# A nanobody against a bacterial DUF4242 protein

Here is the target, a bacterial DUF4242 domain-containing protein: MPRYLIERTFPDGLNLPMNDIGATALGGIIMRNAEKGVTWVQSFVSPDKSKSFCIYDSPSPEAIRSTAQKNSLPVDKITEVRVLDPYFYR

And here is the starting nanobody: QVQLVESGGGLVQAGDSLRVSCAGSGFGSGPLVMGWFRQAPGKEREFVASIARNGSTEYADSVRGRFTISRDNAESMMYLQMNSLKPEDTAVYYCAAFATPGHGSFLVNFEMYWGQGTQVTVSS

Structure prediction before any mutation:
Amino acid sequence: MPRYLIERTFPDGLNLPMNDIGATALGGIIMRNAEKGVTWVQSFVSPDKSKSFCIYDSPSPEAIRSTAQKNSLPVDKITEVRVLDPYFYR
Amino acid sequence: QVQLVESGGGLVQAGDSLRVSCAGSGFGSGPLVMGWFRQAPGKEREFVASIARNGSTEYADSVRGRFTISRDNAESMMYLQMNSLKPEDTAVYYCAAFATPGHGSFLVNFEMYWGQGTQVTVSS
Repeated sequence: MPRYLIERTFPDGLNLPMNDIGATALGGIIMRNAEKGVTWVQSFVSPDKSKSFCIYDSPSPEAIRSTAQKNSLPVDKITEVRVLDPYFYR
Repeated sequence: QVQLVESGGGLVQAGDSLRVSCAGSGFGSGPLVMGWFRQAPGKEREFVASIARNGSTEYADSVRGRFTISRDNAESMMYLQMNSLKPEDTAVYYCAAFATPGHGSFLVNFEMYWGQGTQVTVSS
């Protein structure tokens, strides 16, 4: 499964509280993604919450754009990537 | 390893009710979200219903008001109560879970796990 880095900008800041409200919103995103074979791996968020850098496994960039639209999430750029991890060098 | 096993599918008449179950095992921590998808012949797999760890639910518009999803976290069970069934509900029903496996804590990513499916057939 190809892996992608998705860059996103949130002009009003990413609002995803670490509580039940945020967990419910994430659950919906996860399942809408799964309908198109898109799997969330991990995300990194800037300290001011204006940008995110999300790692997804997906069959295509088009599936990522389709699910982002359904989830009302911005997409600035999609880049195919591979993992490089210190663990691989042990 | 993680396993999801569906049961309770069958042949029913339009207007009938049916309850399908999903037994999960092998999770590290309980799944963040579980759900049901279905696939009719010649169609893509489509979302039916989901339930988050906190009990929050979502439903596809086509089943809202007729289907009820529930979850027993202690027993790693998920259920879908399907009422007022229609011929267009005919499909293989798959349970799915977004979770980590129960072995080792090292570099474990969340993944989407799928069951084998259970056939639901609704005749008119």

We number each chain sequentially, without an antibody numbering scheme. The structures and outcomes were all computed, with no affinity measurements behind them.

The site was a helical stretch of the target from Asp20 to Lys36, plus Thr39 and Trp40 on a strand. In the middle, the target's Met31 lay against the binder's Val33, Phe37, Phe47, Ser50 and Met112. The binder's CDR2 loop met Asp20 and Thr24 at one end, while its Glu58 and Glu44 formed salt bridges with the target's Arg32 and Lys36.

## CDR3 and the CDR2 edge

Trial 1 tested Ser56→Gly and Met112→Ala in the binder. The predicted verdict: a large loss. Ser56, in CDR2, had hydrogen-bonded to the target's Thr24, and Met112, in CDR3, had packed against its Met31 and Ala34. The variant could not be placed reliably, so we can only infer that the shorter side chains gave up useful contact.

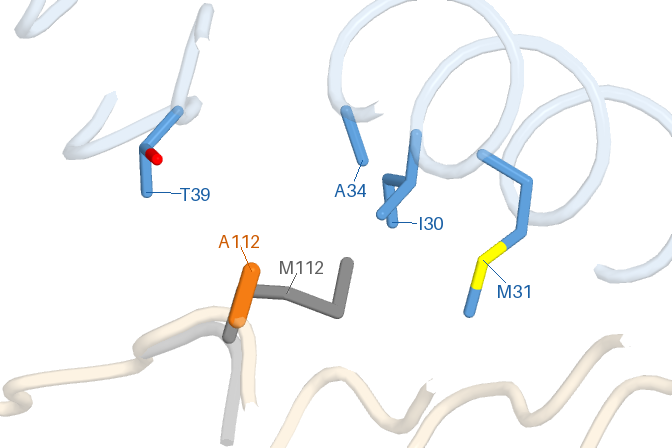
Met112→Ala near the target's Ile30, Met31, Ala34 and Thr39, with the old side chain gray, the new one orange and target residues blue. Only one of the repeated predictions is pictured each time, with dashes for its possible hydrogen bonds; some don't hold up in repeat predictions, and the text doesn't count them.

In trial 2's variant, Phe106→Glu with Phe110→Leu, predicted recognition was far poorer than in the starting design. Neither residue at 106 had a lasting target contact. Phe110 had brushed the target's Thr39 and Trp40, leucine brushed only Trp40, and the binder's Asn54 lost its hydrogen bond to the target's Asp20 backbone. These small changes hardly explain such a drop.

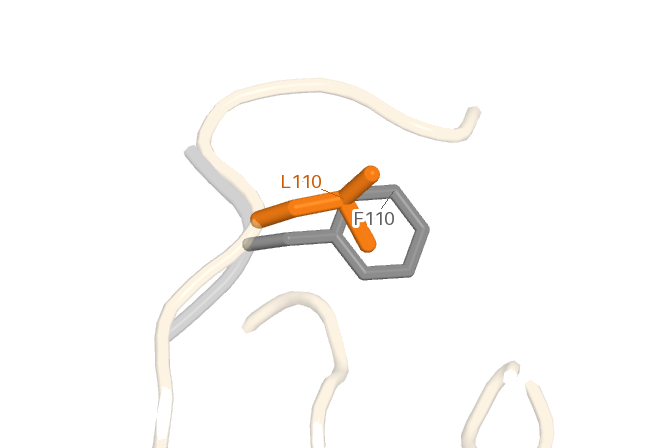
Phe110→Leu, with no target residue near enough to be drawn.

As a result of Ser56→Glu and Glu58→Ser in trial 3, predicted affinity decreased. Glu56 still lay against the target's Thr24, but lost the hydrogen bond and brought a negative charge close to Asp20. Ser58 gave up the salt bridge to the target's Arg32. Either electrostatic change could have been costly.

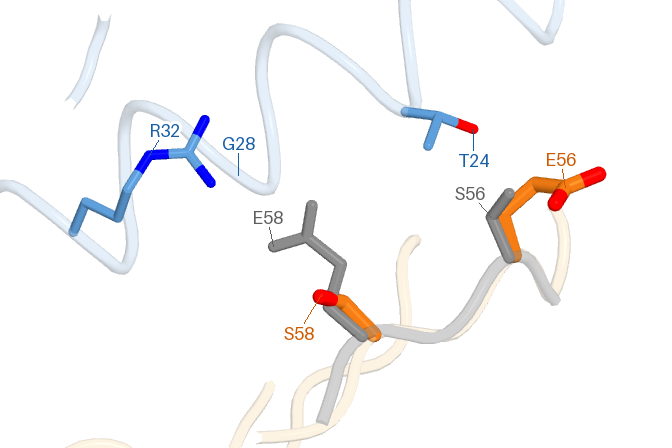
Ser56→Glu and Glu58→Ser beside the target's Thr24, Gly28 and Arg32.

What Ser56→Ala and Ala96→Ser did in trial 4, basically, was leave predicted binding about as it was, so we kept the starting design. Ala56 packed on the target's Thr24 without a hydrogen bond, suggesting that bond was dispensable. Position 96, in CDR3, still grazed the target's Met31, and the binder's Leu32 gained contact with its Ile30.

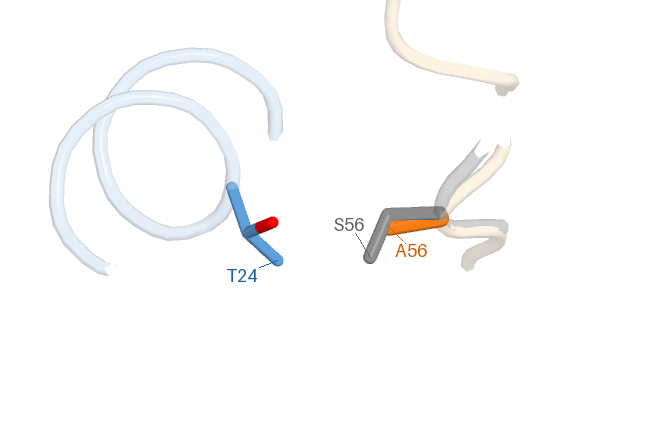
Ser56→Ala beside the target's Thr24.

## Around the target's Ala23, Thr24 and Met31

The thing to know about trial 5, Ala52→Ile with Ser56→Gly, is that it strengthened the predicted interaction. Ala52 had made no consistent contact, whereas isoleucine reached the target's Ala23 and Thr24, whose methyl groups suit a nonpolar partner. That packing plausibly outweighed two lost hydrogen bonds, from the binder's Ser56 to Thr24 and its Asn54 to the Asp20 backbone. Gly56 only skimmed Thr24, and its presence here points to Met112→Ala as the likelier trouble in trial 1. This became the best design so far.

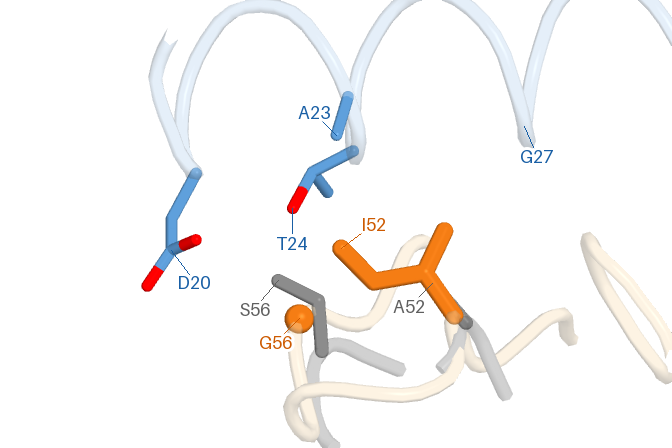
Ala52→Ile and Ser56→Gly facing the target's Asp20, Ala23, Thr24 and Gly27.

Trial 6 tested Ile52→Arg and Ala96→Thr. The computed verdict: a large loss against that design, with no dependable binding pose. A long, charged arginine may have fitted poorly where isoleucine met the target's Ala23 and Thr24, or branched threonine may have crowded its Met31.

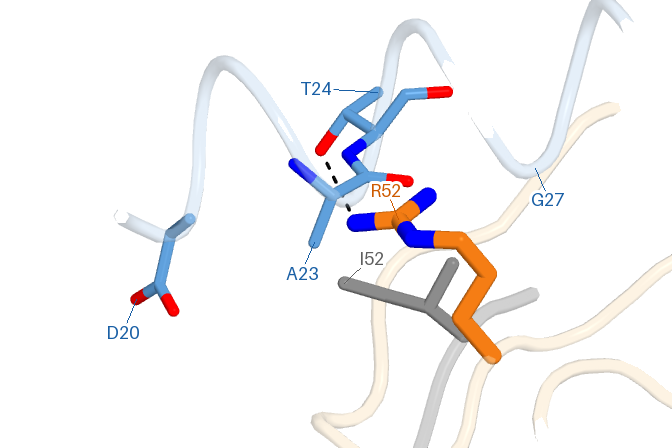
Ile52→Arg near the target's Asp20, Ala23, Thr24 and Gly27.

In trial 7's variant, Ser50→Arg with Gly56→Leu, modelled recognition was much poorer than in the best design so far. Ser50 had sat against the target's Met31, and Gly56 had just reached its Thr24. No trustworthy pose emerged, perhaps because arginine put bulk and charge into the nonpolar middle of the interface.

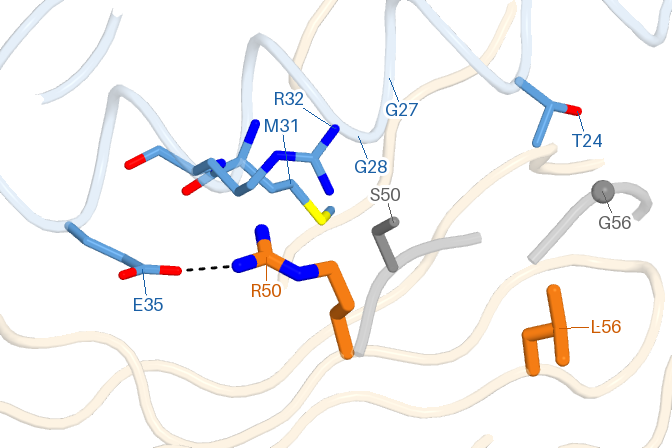
Ser50→Arg and Gly56→Leu near the target's Thr24, Gly27, Gly28, Met31, Arg32 and Glu35.

As a result of Gly35→Glu and Ser50→Arg in trial 8, predicted affinity fell sharply. The binder's Gly35, in CDR1, had lightly touched the target's Met31, so both swaps put charges beside that methionine, where shedding water would probably be costly. Again the pose was uncertain. Arg50 was common to both trials, though never tested alone.

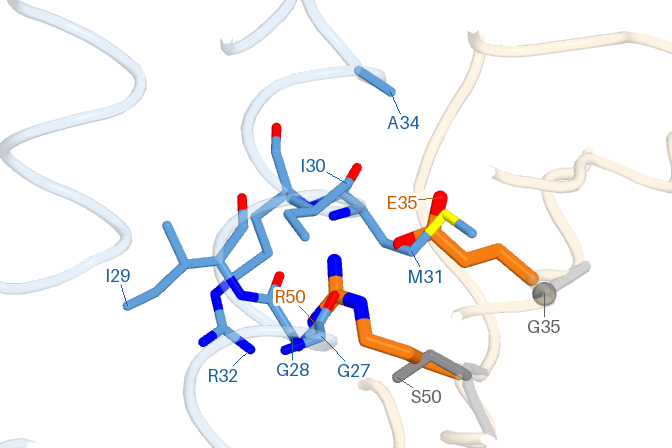
Ser50→Arg and Gly35→Glu, laid onto the earlier design's pose, near the target's Gly27 through Arg32 and Ala34.

## CDR2 between the target's Asp20 and Arg32

What Gly56→His and Glu58→Tyr did in trial 9, basically, was greatly reduce predicted binding. Histidine packed on the target's Thr24, and the binder's Phe98 gained packing on its Trp40. But neutral tyrosine only grazed the target's Arg32, and the missing salt bridge may have outweighed those additions.

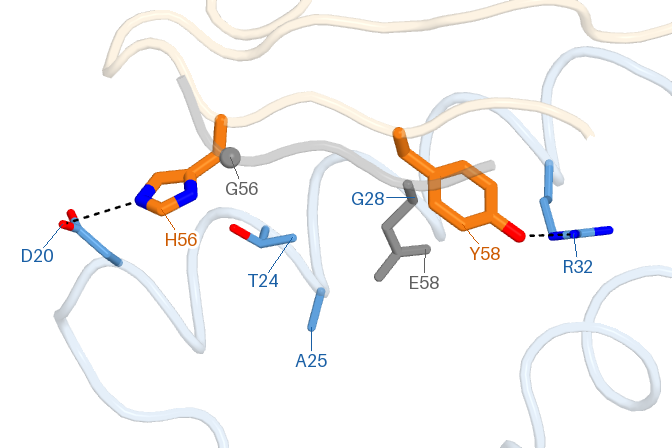
Glu58→Tyr and Gly56→His beside the target's Asp20, Thr24, Ala25, Gly28 and Arg32.

The thing to know about trial 10, Asn54→Asp with Gly56→Tyr, is that it weakened the modelled interaction. In the best design so far, Asn54 still had a hydrogen bond to the target's Asp20. Aspartate instead set one negative charge near another. Tyr56 added packing on Asp20 and Thr24, which did not appear to compensate.

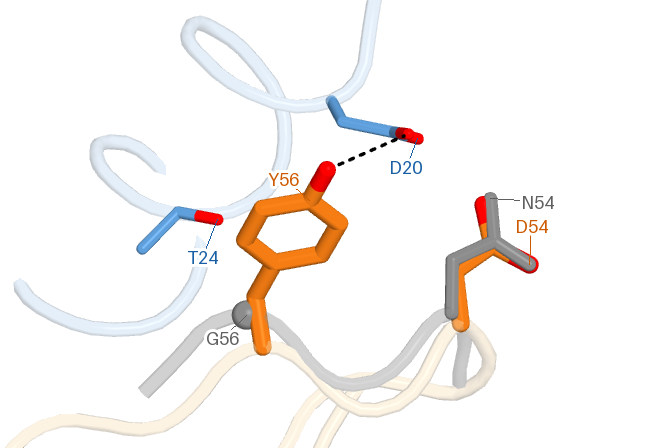
Gly56→Tyr and Asn54→Asp beside the target's Asp20 and Thr24.

Trial 11 tested Ile52→Asn and Ala96→Trp. The predicted verdict: a large loss, without a reliable pose. Asparagine offered a polar amide where isoleucine had covered the target's Ala23 and Thr24. Tryptophan may also have been too big for a spot where even alanine reached the target's Met31.

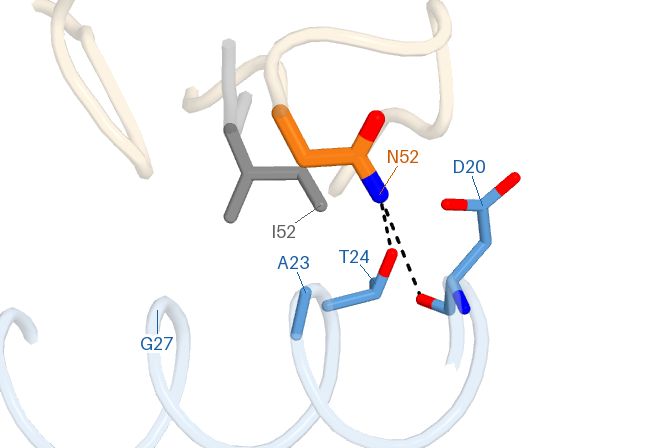
Ile52→Asn near the target's Asp20, Ala23, Thr24 and Gly27.

In trial 12's variant, Leu32→Ile with Gly56→Arg, predicted recognition was poorer than in the best design so far. Position 32, in CDR1, kept its faint contact with the target's Ile30. Arg56 packed on Thr24 but formed no salt bridge, and the binder's Met112 lost its packing on Met31. Extra contact at the edge may have come at the center's expense.

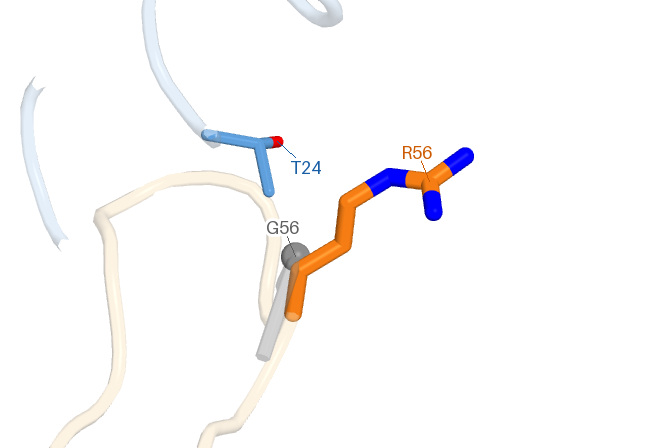
Gly56→Arg beside the target's Thr24.

## Along the CDR2 and CDR3 loops

As a result of Asn54→Ser and Leu107→Gly in trial 13, predicted affinity increased. Serine kept a hydrogen bond to the target's Asp20 with a smaller side chain, and neither residue at 107 held a target contact. The contacts leave this gain unexplained. Both swaps joined the best design so far.

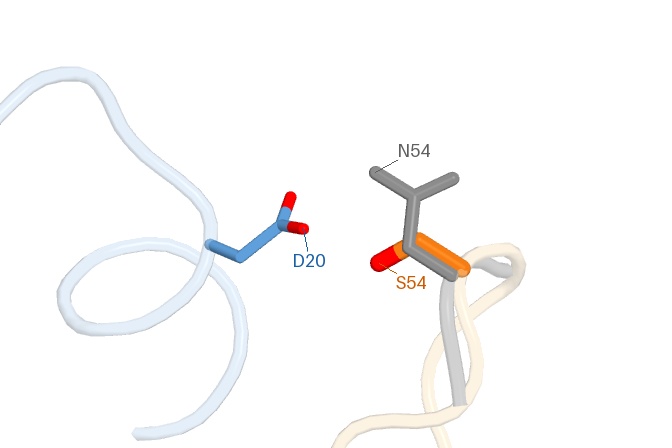
Asn54→Ser beside the target's Asp20.

What Gly56→Phe and Glu58→Asp did in trial 14, basically, was reduce computed binding. Phenylalanine packed against the target's Asp20 and Thr24, and aspartate preserved the salt bridge to its Arg32. Nothing obvious was lost, although the shorter acid or the bulky ring may have strained the fit.

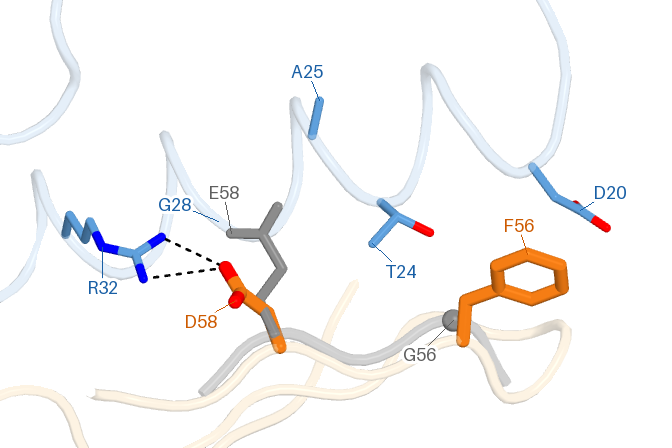
Glu58→Asp and Gly56→Phe beside the target's Asp20, Thr24, Ala25, Gly28 and Arg32.

The thing to know about trial 15, Thr57→Ser with Val108→Gly, is that it strengthened the predicted interaction. Position 57 brushed the target's Thr24 before and after, while 108 had no stable contact either way. A more flexible CDR3 might have helped, but the contacts offered no explanation. We carried both swaps forward.

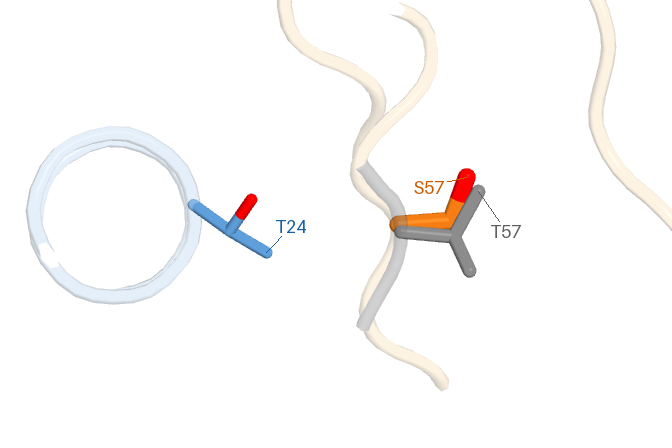
Thr57→Ser beside the target's Thr24.

Trial 16 tested Ser57→Gln and Phe98→Gln. The modelled verdict: a large loss. Gln57 grazed the target's Thr24 just as serine had. Phe98, in CDR3, had packed against both Ile30 and Trp40 of the target, whereas glutamine kept only Ile30. Losing an aromatic partner for that tryptophan seems the likelier cause.

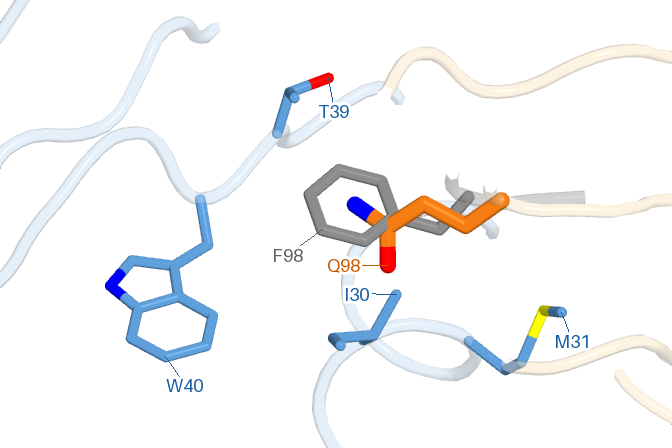
Phe98→Gln near the target's Ile30, Met31, Thr39 and Trp40.

In trial 17's variant, Ile52→Asp with Gly56→Ser, predicted recognition was far poorer than in the best design so far. Both new residues packed on the target's Thr24, and Asp52 hydrogen-bonded to it, but the contact with Ala23 vanished. The binder's Ser54 also lost its bond to Asp20, and its Phe47 no longer packed on Arg32. A new hydrogen bond seemed a poor trade for isoleucine's nonpolar surface.

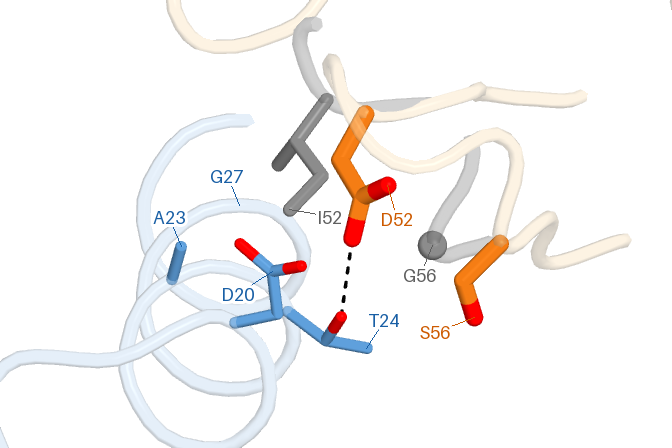
Ile52→Asp and Gly56→Ser facing the target's Asp20, Ala23, Thr24 and Gly27.

As a result of Ser50→Lys and Ser57→Asn in trial 18, predicted affinity dropped steeply. Asn57 kept the light touch on the target's Thr24. Lys50 hydrogen-bonded to the Thr24 backbone and packed on Gly27 as well as Met31. However, the binder's Phe47 and Met112 lost their packing on Arg32 and Met31, respectively, suggesting that the long side chain disturbed the central fit.

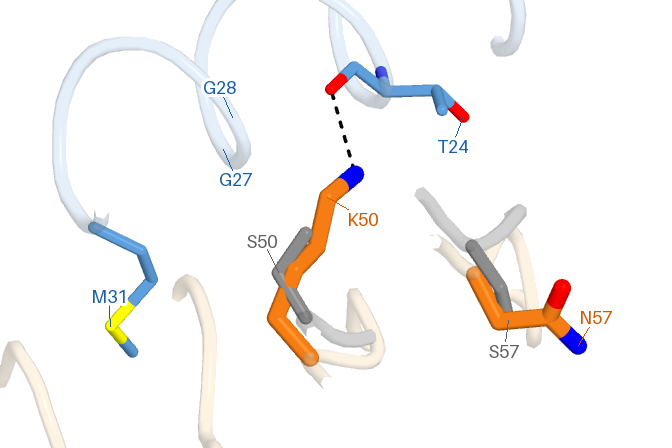
Ser50→Lys and Ser57→Asn near the target's Thr24, Gly27, Gly28 and Met31.

## The whole interface

The best design overall came from trial 15 and carried Ala52→Ile, Asn54→Ser, Ser56→Gly, Thr57→Ser, Leu107→Gly and Val108→Gly. It was predicted to bind far better than the start, through a confidently modelled interface.

Its sequence was: QVQLVESGGGLVQAGDSLRVSCAGSGFGSGPLVMGWFRQAPGKEREFVASIIRSGGSEYADSVRGRFTISRDNAESMMYLQMNSLKPEDTAVYYCAAFATPGHGSFGGNFEMYWGQGTQVTVSS

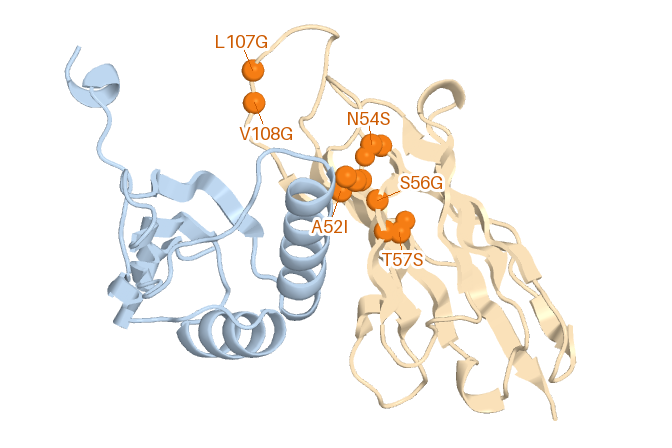
The final complex, with the target pale blue, the binder pale orange and side chains that differ from the start as orange spheres.

So what does this target want? Every swap came in a pair, so single-position lessons are inferences. The predictions favored a nonpolar cradle for the target's Ile30, Met31 and Ala34, built from the binder's Val33, Phe37, Phe47, Met112 and Trp114, with aromatic Phe98 reaching the target's Trp40. They favored small residues at binder positions 35, 50 and 96 beside Met31, and hydrophobic isoleucine at 52 against Ala23 and Thr24.

Around that core, they favored a neutral hydrogen-bond donor at binder position 54 for the target's Asp20, and glutamates at 58 and 44 for its Arg32 and Lys36. Glycine at 56, serine at 57 and glycines at 107 and 108 accompanied predicted gains, for reasons less clear.

The things to avoid, by these predictions, were charge or bulk beside the target's Met31, acids near its Asp20, polar residues at binder position 52, large ones at 56, and replacing the binder's Glu58, Phe98 or Met112.